Scientist: The target is antibiotic biosynthesis monooxygenase from Bacteroidota: MVIRVVRMYFKEEHVEDFLKLFDETKDQIRNFEGCQHLELLQDNGQEHILTTYSYWKDLKSLDRYRHSALFMEVWSQMKKYFAAKPIAFSCTKLVEVEGQKAEPQEKA

The starting nanobody, numbered sequentially along its chain, is: QLQLVESGGGLVQAGGSLRLSCTASGSTFNMGWFRQGPGKEREFVAVIYATGGSTYYVDSVKGRFTISRDNAKNTLYLQMNSLKSEDTAVYYCAADEDDFGYFDYWGKGTRVTVSS

Modelled complex:
């Protein structure tokens, strides 16, 4: 499983344009072969910084998406909306730690 | 202003081979080949990644095409073997400046015609 992170720095006047584009295409991306998870994150201090966070079955699945017509048509216009160069990288999950459920306390 | 110039296209009989070259005017990151056949949309062919030199190919060319690069010469290659009429297309060299996944720079293409 591969985790893909893309942190994008938008011109403030183009944030809404991106949000609309993402809303229109998110289901196609999420249902692309091999996609296991997709989130859009917004920086708490700088609203023009948005990050996509996705899980892919393997590197082949991610590569298939990145070279697809969908990716190229959707993301080809994004360059003119960026205020700075995006940061993108891929990772392997080494460890996932589960939380404990809160249980009702027994009363004496 | 990165410029990409392809060469090596031509007419070849089915079953034959060609080697395409693409020279970049400066440093690149990931590089790849795309093609556009008659009456078709441009499609991905192959990519070679800057980090680690790993490669990825569209299924229709696996085992027949080999992508490679010479970073000292800023040159990308595509060795095409066992050519089929379906490989007839204009072949475009592409490059990016980072690992975002969108190719920023494109050549003007080199024509490959595979005759039966």

Colleague: Every structure and change in binding discussed here is a computed prediction, with no measurement behind it.

Scientist: With the starting nanobody as the template, does its mutation F100Y compromise binding?

Colleague: Yes, it is predicted to. The binder's Phe100 rests against the target's Val6, Trp75 and Pro86, and makes a backbone hydrogen bond to Arg4. Tyrosine adds a hydroxyl that may be hard to accommodate in this nonpolar patch, though the variant has no reliable pose to confirm that.

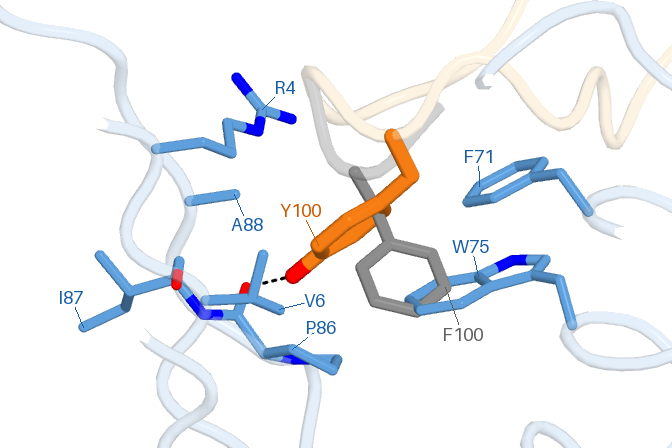
F100Y, with the old side chain gray, the new one orange and target residues blue, including Arg4, Val6, Trp75 and Pro86. In every panel, a dashed line is a polar contact in that particular model; the text goes by what most predictions agree on, which may be fewer bonds.

Scientist: Suppose I claim that the E97L variant binds better than the template. Do you agree?

Colleague: I disagree; it is expected to bind worse. The binder's Glu97 makes a backbone hydrogen bond to the target's Lys85. Leucine could in principle keep that bond, so the cost may lie in losing a negative charge near the lysine. Its own placement is uncertain.

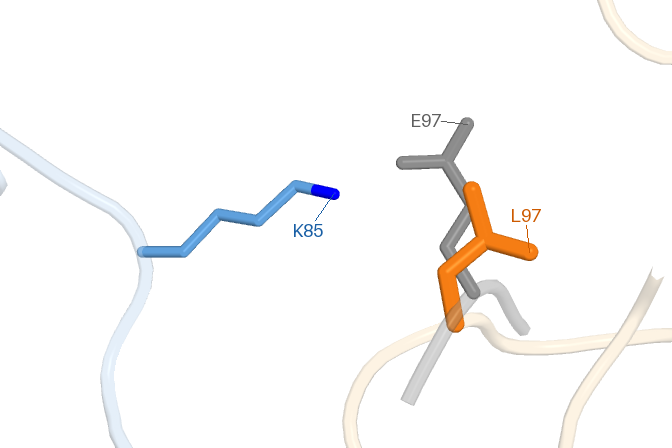
E97L beside the target's Lys85.

Scientist: Would you tag D99S as better, worse or a tie?

Colleague: Worse, by prediction. The binder's Asp99 forms salt bridges with the target's Arg4 and Arg66, plus a backbone hydrogen bond to Arg4. The variant cannot be placed with confidence, but neutral serine presumably cannot replace a carboxylate shared between arginines.

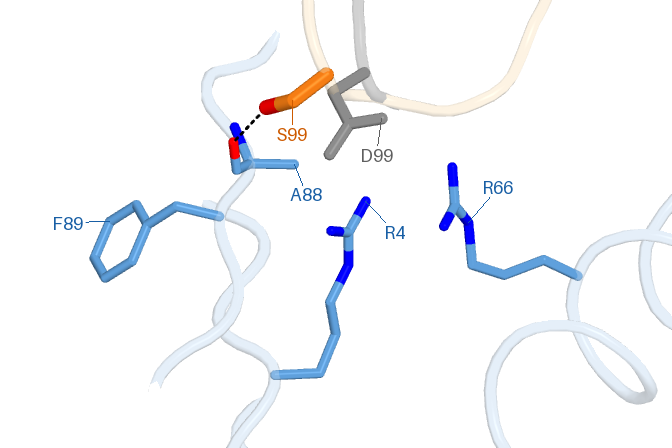
D99S with the target's Arg4, Arg66, Ala88 and Phe89.

Scientist: Is Y49Q deleterious to binding?

Colleague: Yes, it is modelled as deleterious. The binder's Tyr49 hydrogen-bonds to the target's Asp63, Arg66 and His67, and lies against the first two. Glutamine can also form hydrogen bonds, but probably covers this helix less well than a ring. No dependable pose emerges for it.

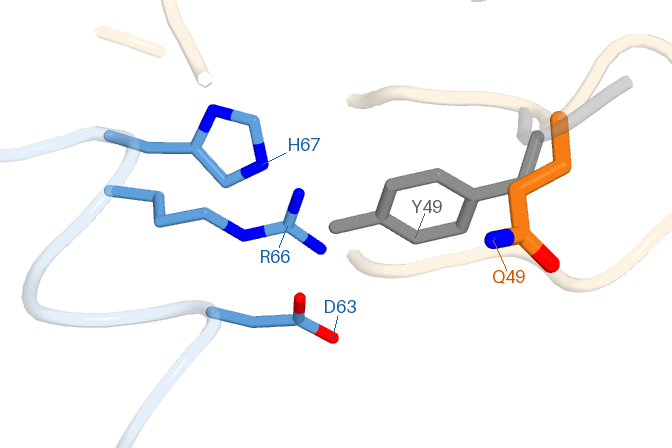
Y49Q laid onto the template's pose, with the target's Asp63, Arg66 and His67.

Scientist: How does D98N affect the thermodynamic favorability of binding?

Colleague: It goes up greatly in the prediction, and this variant becomes the template. The binder's Asp98 lies against the target's Lys85 in a salt bridge, whereas Asn98 hydrogen-bonds to the backbone of the target's Pro86. The amide can donate a hydrogen bond, which charged aspartate cannot, and may also ease repulsion within a very acidic binder loop.

Other contacts shift too. The binder's Tyr49 gives up its hydrogen bond to the target's Asp63 but settles against His67 and bonds to its backbone, while the binder's Thr51 gains a hydrogen bond to the target's Arg66. The binder's Phe34 and Val47 lose touch with the target's Met72 and His67, respectively.

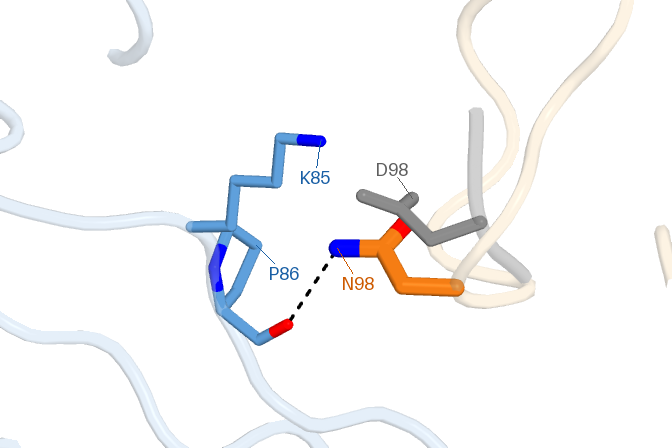
D98N with the target's Lys85 and Pro86.

Scientist: Does D99G compromise binding relative to this template, which carries Asn98?

Colleague: Yes, severely, according to the prediction. The binder's Asp99 now holds the target's Arg4 and Arg66 through both salt bridges and backbone hydrogen bonds. Glycine removes the charge and may loosen the loop, and the variant finds no convincing pose. The shared problem with serine is probably the missing carboxylate.

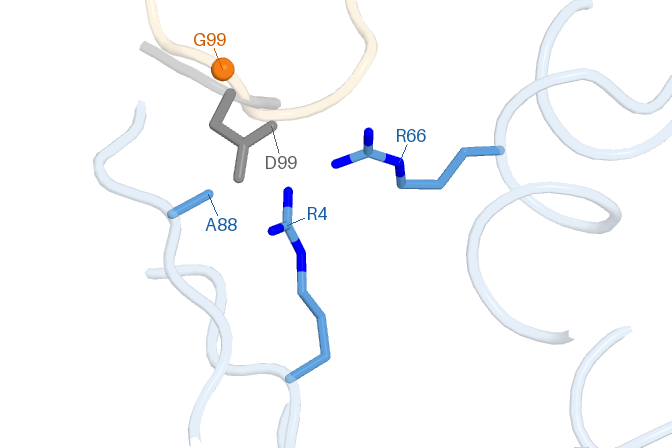
D99G with the target's Arg4, Arg66 and Ala88.

Scientist: My claim is that Y56T makes a better binder than the template. Agree or disagree?

Colleague: Disagree; its computed binding is far worse. In this template, the binder's Tyr56 leans on the target's His67. Short, branched threonine likely cannot supply the same broad surface, although its contacts remain unresolved.

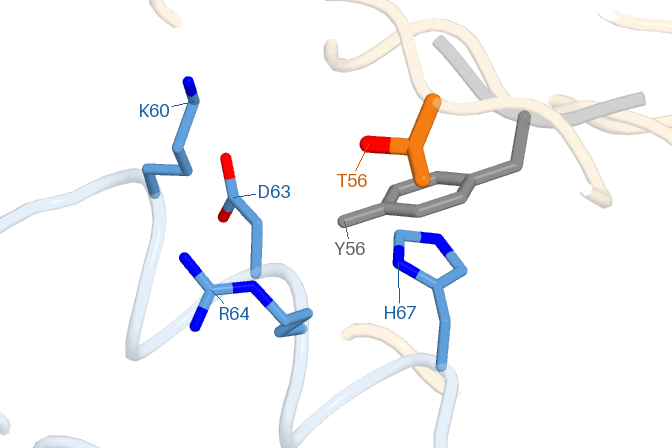
Y56T with the target's Lys60, Asp63, Arg64 and His67.

Scientist: Which label fits Y56S: better, worse or tie?

Colleague: Worse, by a wide predicted margin, and again without a trustworthy pose. Serine keeps a hydroxyl, as threonine does, which suggests that the ring of the binder's Tyr56 is what matters against the target's His67.

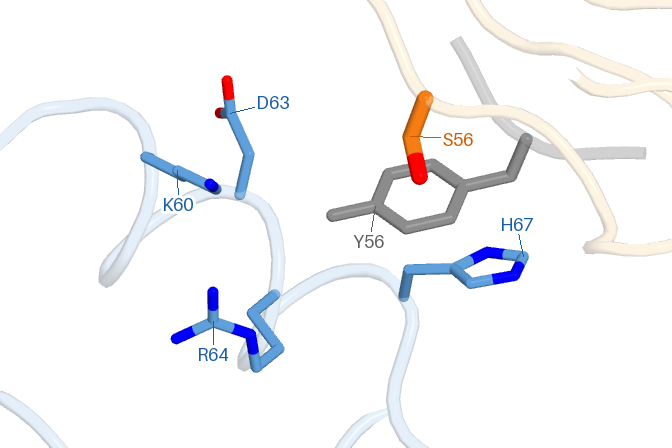
Y56S with the target's Lys60, Asp63, Arg64 and His67.

Scientist: With Asn98 in the binder, is E97L deleterious?

Colleague: Yes, it is predicted to be strongly so. Here the binder's Glu97 forms a salt bridge with the target's Lys85, the former partner of the binder's Asp98. The variant's geometry is uncertain, but leucine cannot pair with that charge, which plausibly explains the loss.

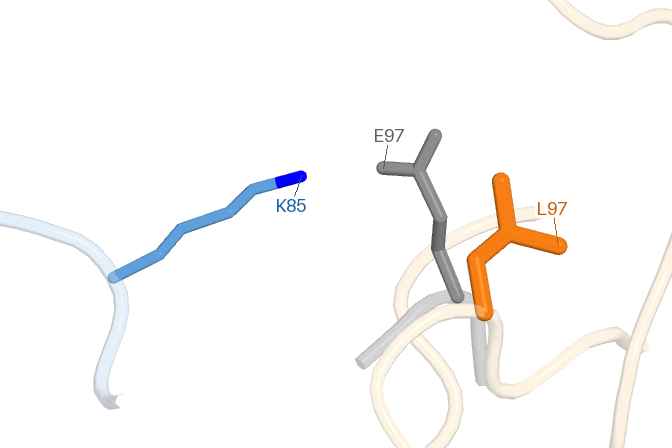
E97L next to the target's Lys85.

Scientist: What happens to the favorability of binding with D104R?

Colleague: It is computed to fall sharply. The binder's Asp104 only grazes the target's Trp75 in this template, and the variant has no reliable pose, so the contacts do not explain this. The negative charge may matter near the target's Lys79 and Lys85, or aspartate may support the shape of the binder's loop.

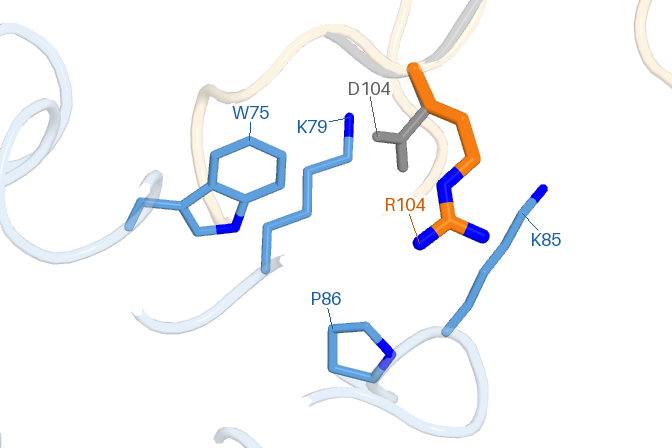
D104R laid onto the template's pose, with the target's Trp75, Lys79, Lys85 and Pro86.

Scientist: Does T51L compromise binding?

Colleague: No, it is a predicted improvement, so the template now carries both D98N and T51L. The binder's Thr51 touches the target's Leu59 and hydrogen-bonds to Arg66, while Leu51 keeps only the Leu59 contact. Hydrogen bonds also disappear from the binder's Tyr49, Gly52 and Asn98 to the target's His67, Asp63 and Pro86, respectively. A better hydrophobic match between the leucines may outweigh those losses, but the contacts alone do not establish that.

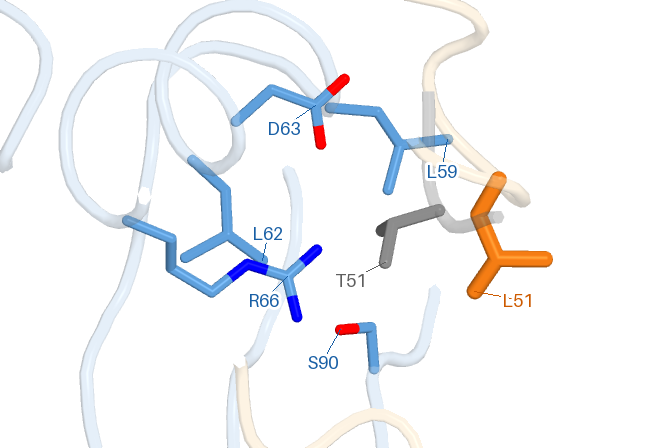
T51L with the target's Leu59, Leu62, Asp63, Arg66 and Ser90.

Scientist: Say I claim that F100T improves on this template. Would you agree?

Colleague: No, it is expected to bind worse. The binder's Phe100 now nestles among the target's Val6, Trp75, Phe82, Pro86 and Ala88, with a backbone hydrogen bond to Arg4. Threonine keeps only Trp75 and Pro86, probably leaving the pocket underfilled.

Elsewhere, the binder's Tyr49 trades packing against the target's His67 for hydrogen bonds to Asp63 and Arg66, and the binder's Tyr56 also meets Asp63. The binder's Leu51 and Gly52 let go of the target's Leu59 and Lys60.

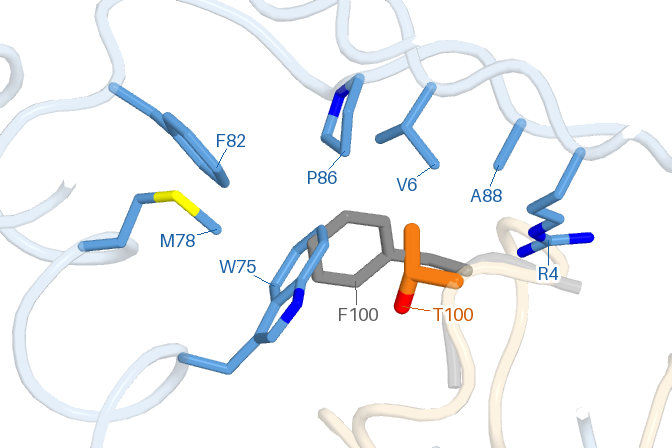
F100T with target residues including Val6, Trp75, Phe82, Pro86 and Ala88.

Scientist: How would you tag F100R: better, worse or tie?

Colleague: Worse, as modelled. The binder's Arg100 lies along the target's Lys85 and Pro86 and hydrogen-bonds to the Pro86 backbone, losing phenylalanine's other contacts. That bond seems too little to repay leaving the hydrophobic pocket and bringing a positive charge close to Lys85.

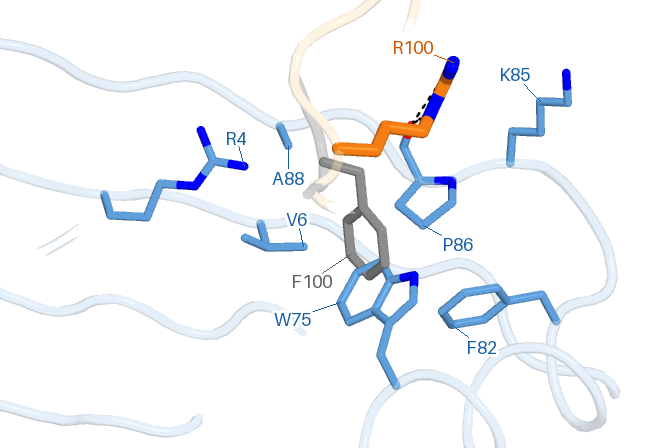
F100R with target residues including Val6, Trp75, Lys85 and Pro86.

Scientist: Is the F100S mutation deleterious?

Colleague: Yes, the predicted loss is large. The binder's Ser100 retains the backbone hydrogen bond to the target's Arg4, but of the pocket residues it touches only Trp75. The surrounding contacts rearrange as they do with threonine, so the larger loss plausibly reflects serine's even smaller nonpolar surface.

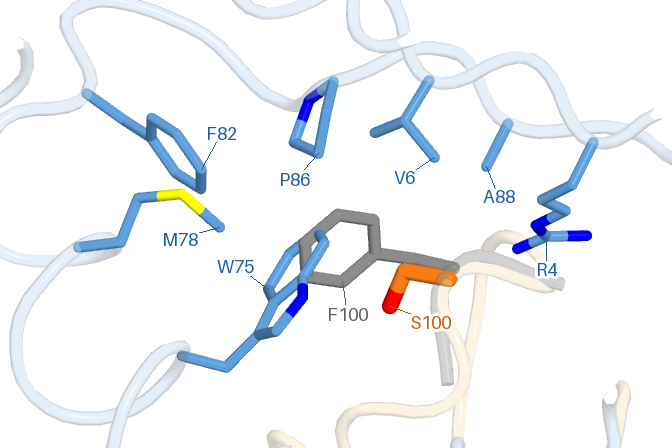
F100S with target residues including Arg4, Val6, Trp75, Phe82 and Pro86.

Scientist: How does the favorability of binding respond to Y56Q?

Colleague: It drops steeply in the prediction. The binder's Tyr56 still rests on the target's His67, and where glutamine would sit is unclear. It is longer than serine or threonine, so reach alone appears not to substitute for the ring.

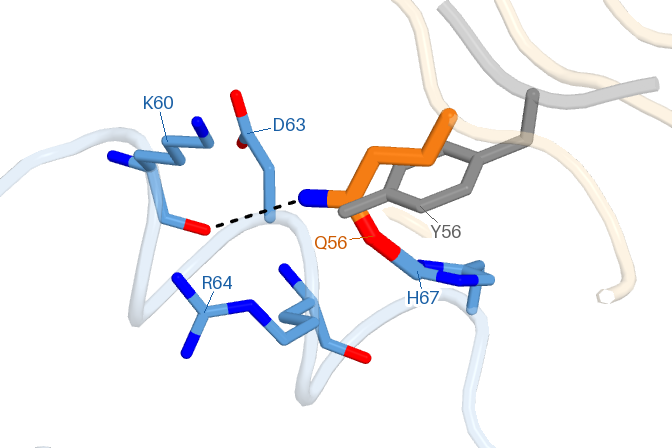
Y56Q with the target's Lys60, Asp63, Arg64 and His67.

Scientist: Does D104G compromise binding relative to the template?

Colleague: Yes, it is computed to bind far worse. In this template, the binder's Asp104 forms a salt bridge with the target's Lys85. Glycine cannot make it, and no credible pose emerges. Since arginine also does badly in a template lacking that bridge, aspartate may have a broader role in charge or loop shape.

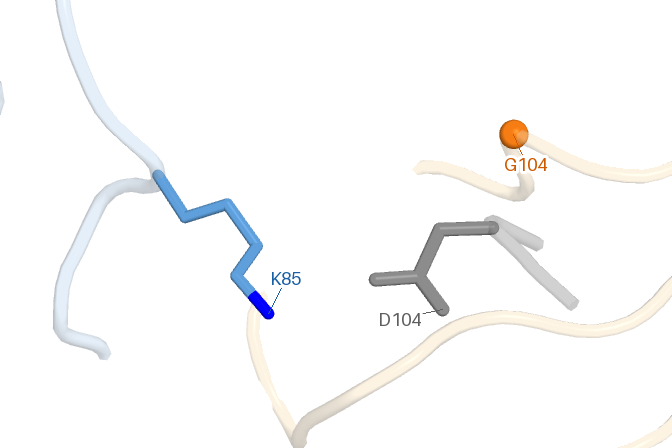
D104G beside the target's Lys85.

Scientist: Which variant ranks highest overall?

Colleague: The one carrying D98N and T51L. It is predicted to bind far better than the start, with moderate confidence in the modelled interface. Its sequence is: QLQLVESGGGLVQAGGSLRLSCTASGSTFNMGWFRQGPGKEREFVAVIYALGGSTYYVDSVKGRFTISRDNAKNTLYLQMNSLKSEDTAVYYCAADENDFGYFDYWGKGTRVTVSS

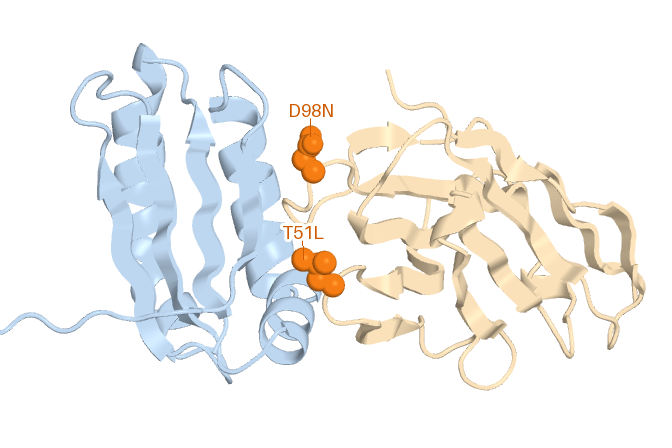
The whole final complex, with the target pale blue, the binder pale orange and the side chains changed by D98N and T51L as orange spheres.

Scientist: What does this target want from a binder?

Colleague: The predictions favor phenylalanine at binder position 100, filling the pocket formed by the target's Val6, Trp75, Phe82, Pro86 and Ala88. Around it they favor acidic side chains: the binder's Asp99 for the target's Arg4 and Arg66, and the binder's Glu97 and Asp104 for the target's Lys85. At binder position 98, however, neutral asparagine is preferred to aspartate. Along the target's helix, they favor the binder's aromatic Tyr49 and Tyr56 against His67, and leucine at binder position 51 against the target's Leu59.

They argue against small polar residues, arginine or even tyrosine at binder position 100, against removing the acids at 97, 99 and 104, and against exchanging the rings at 49 and 56 for smaller polar side chains.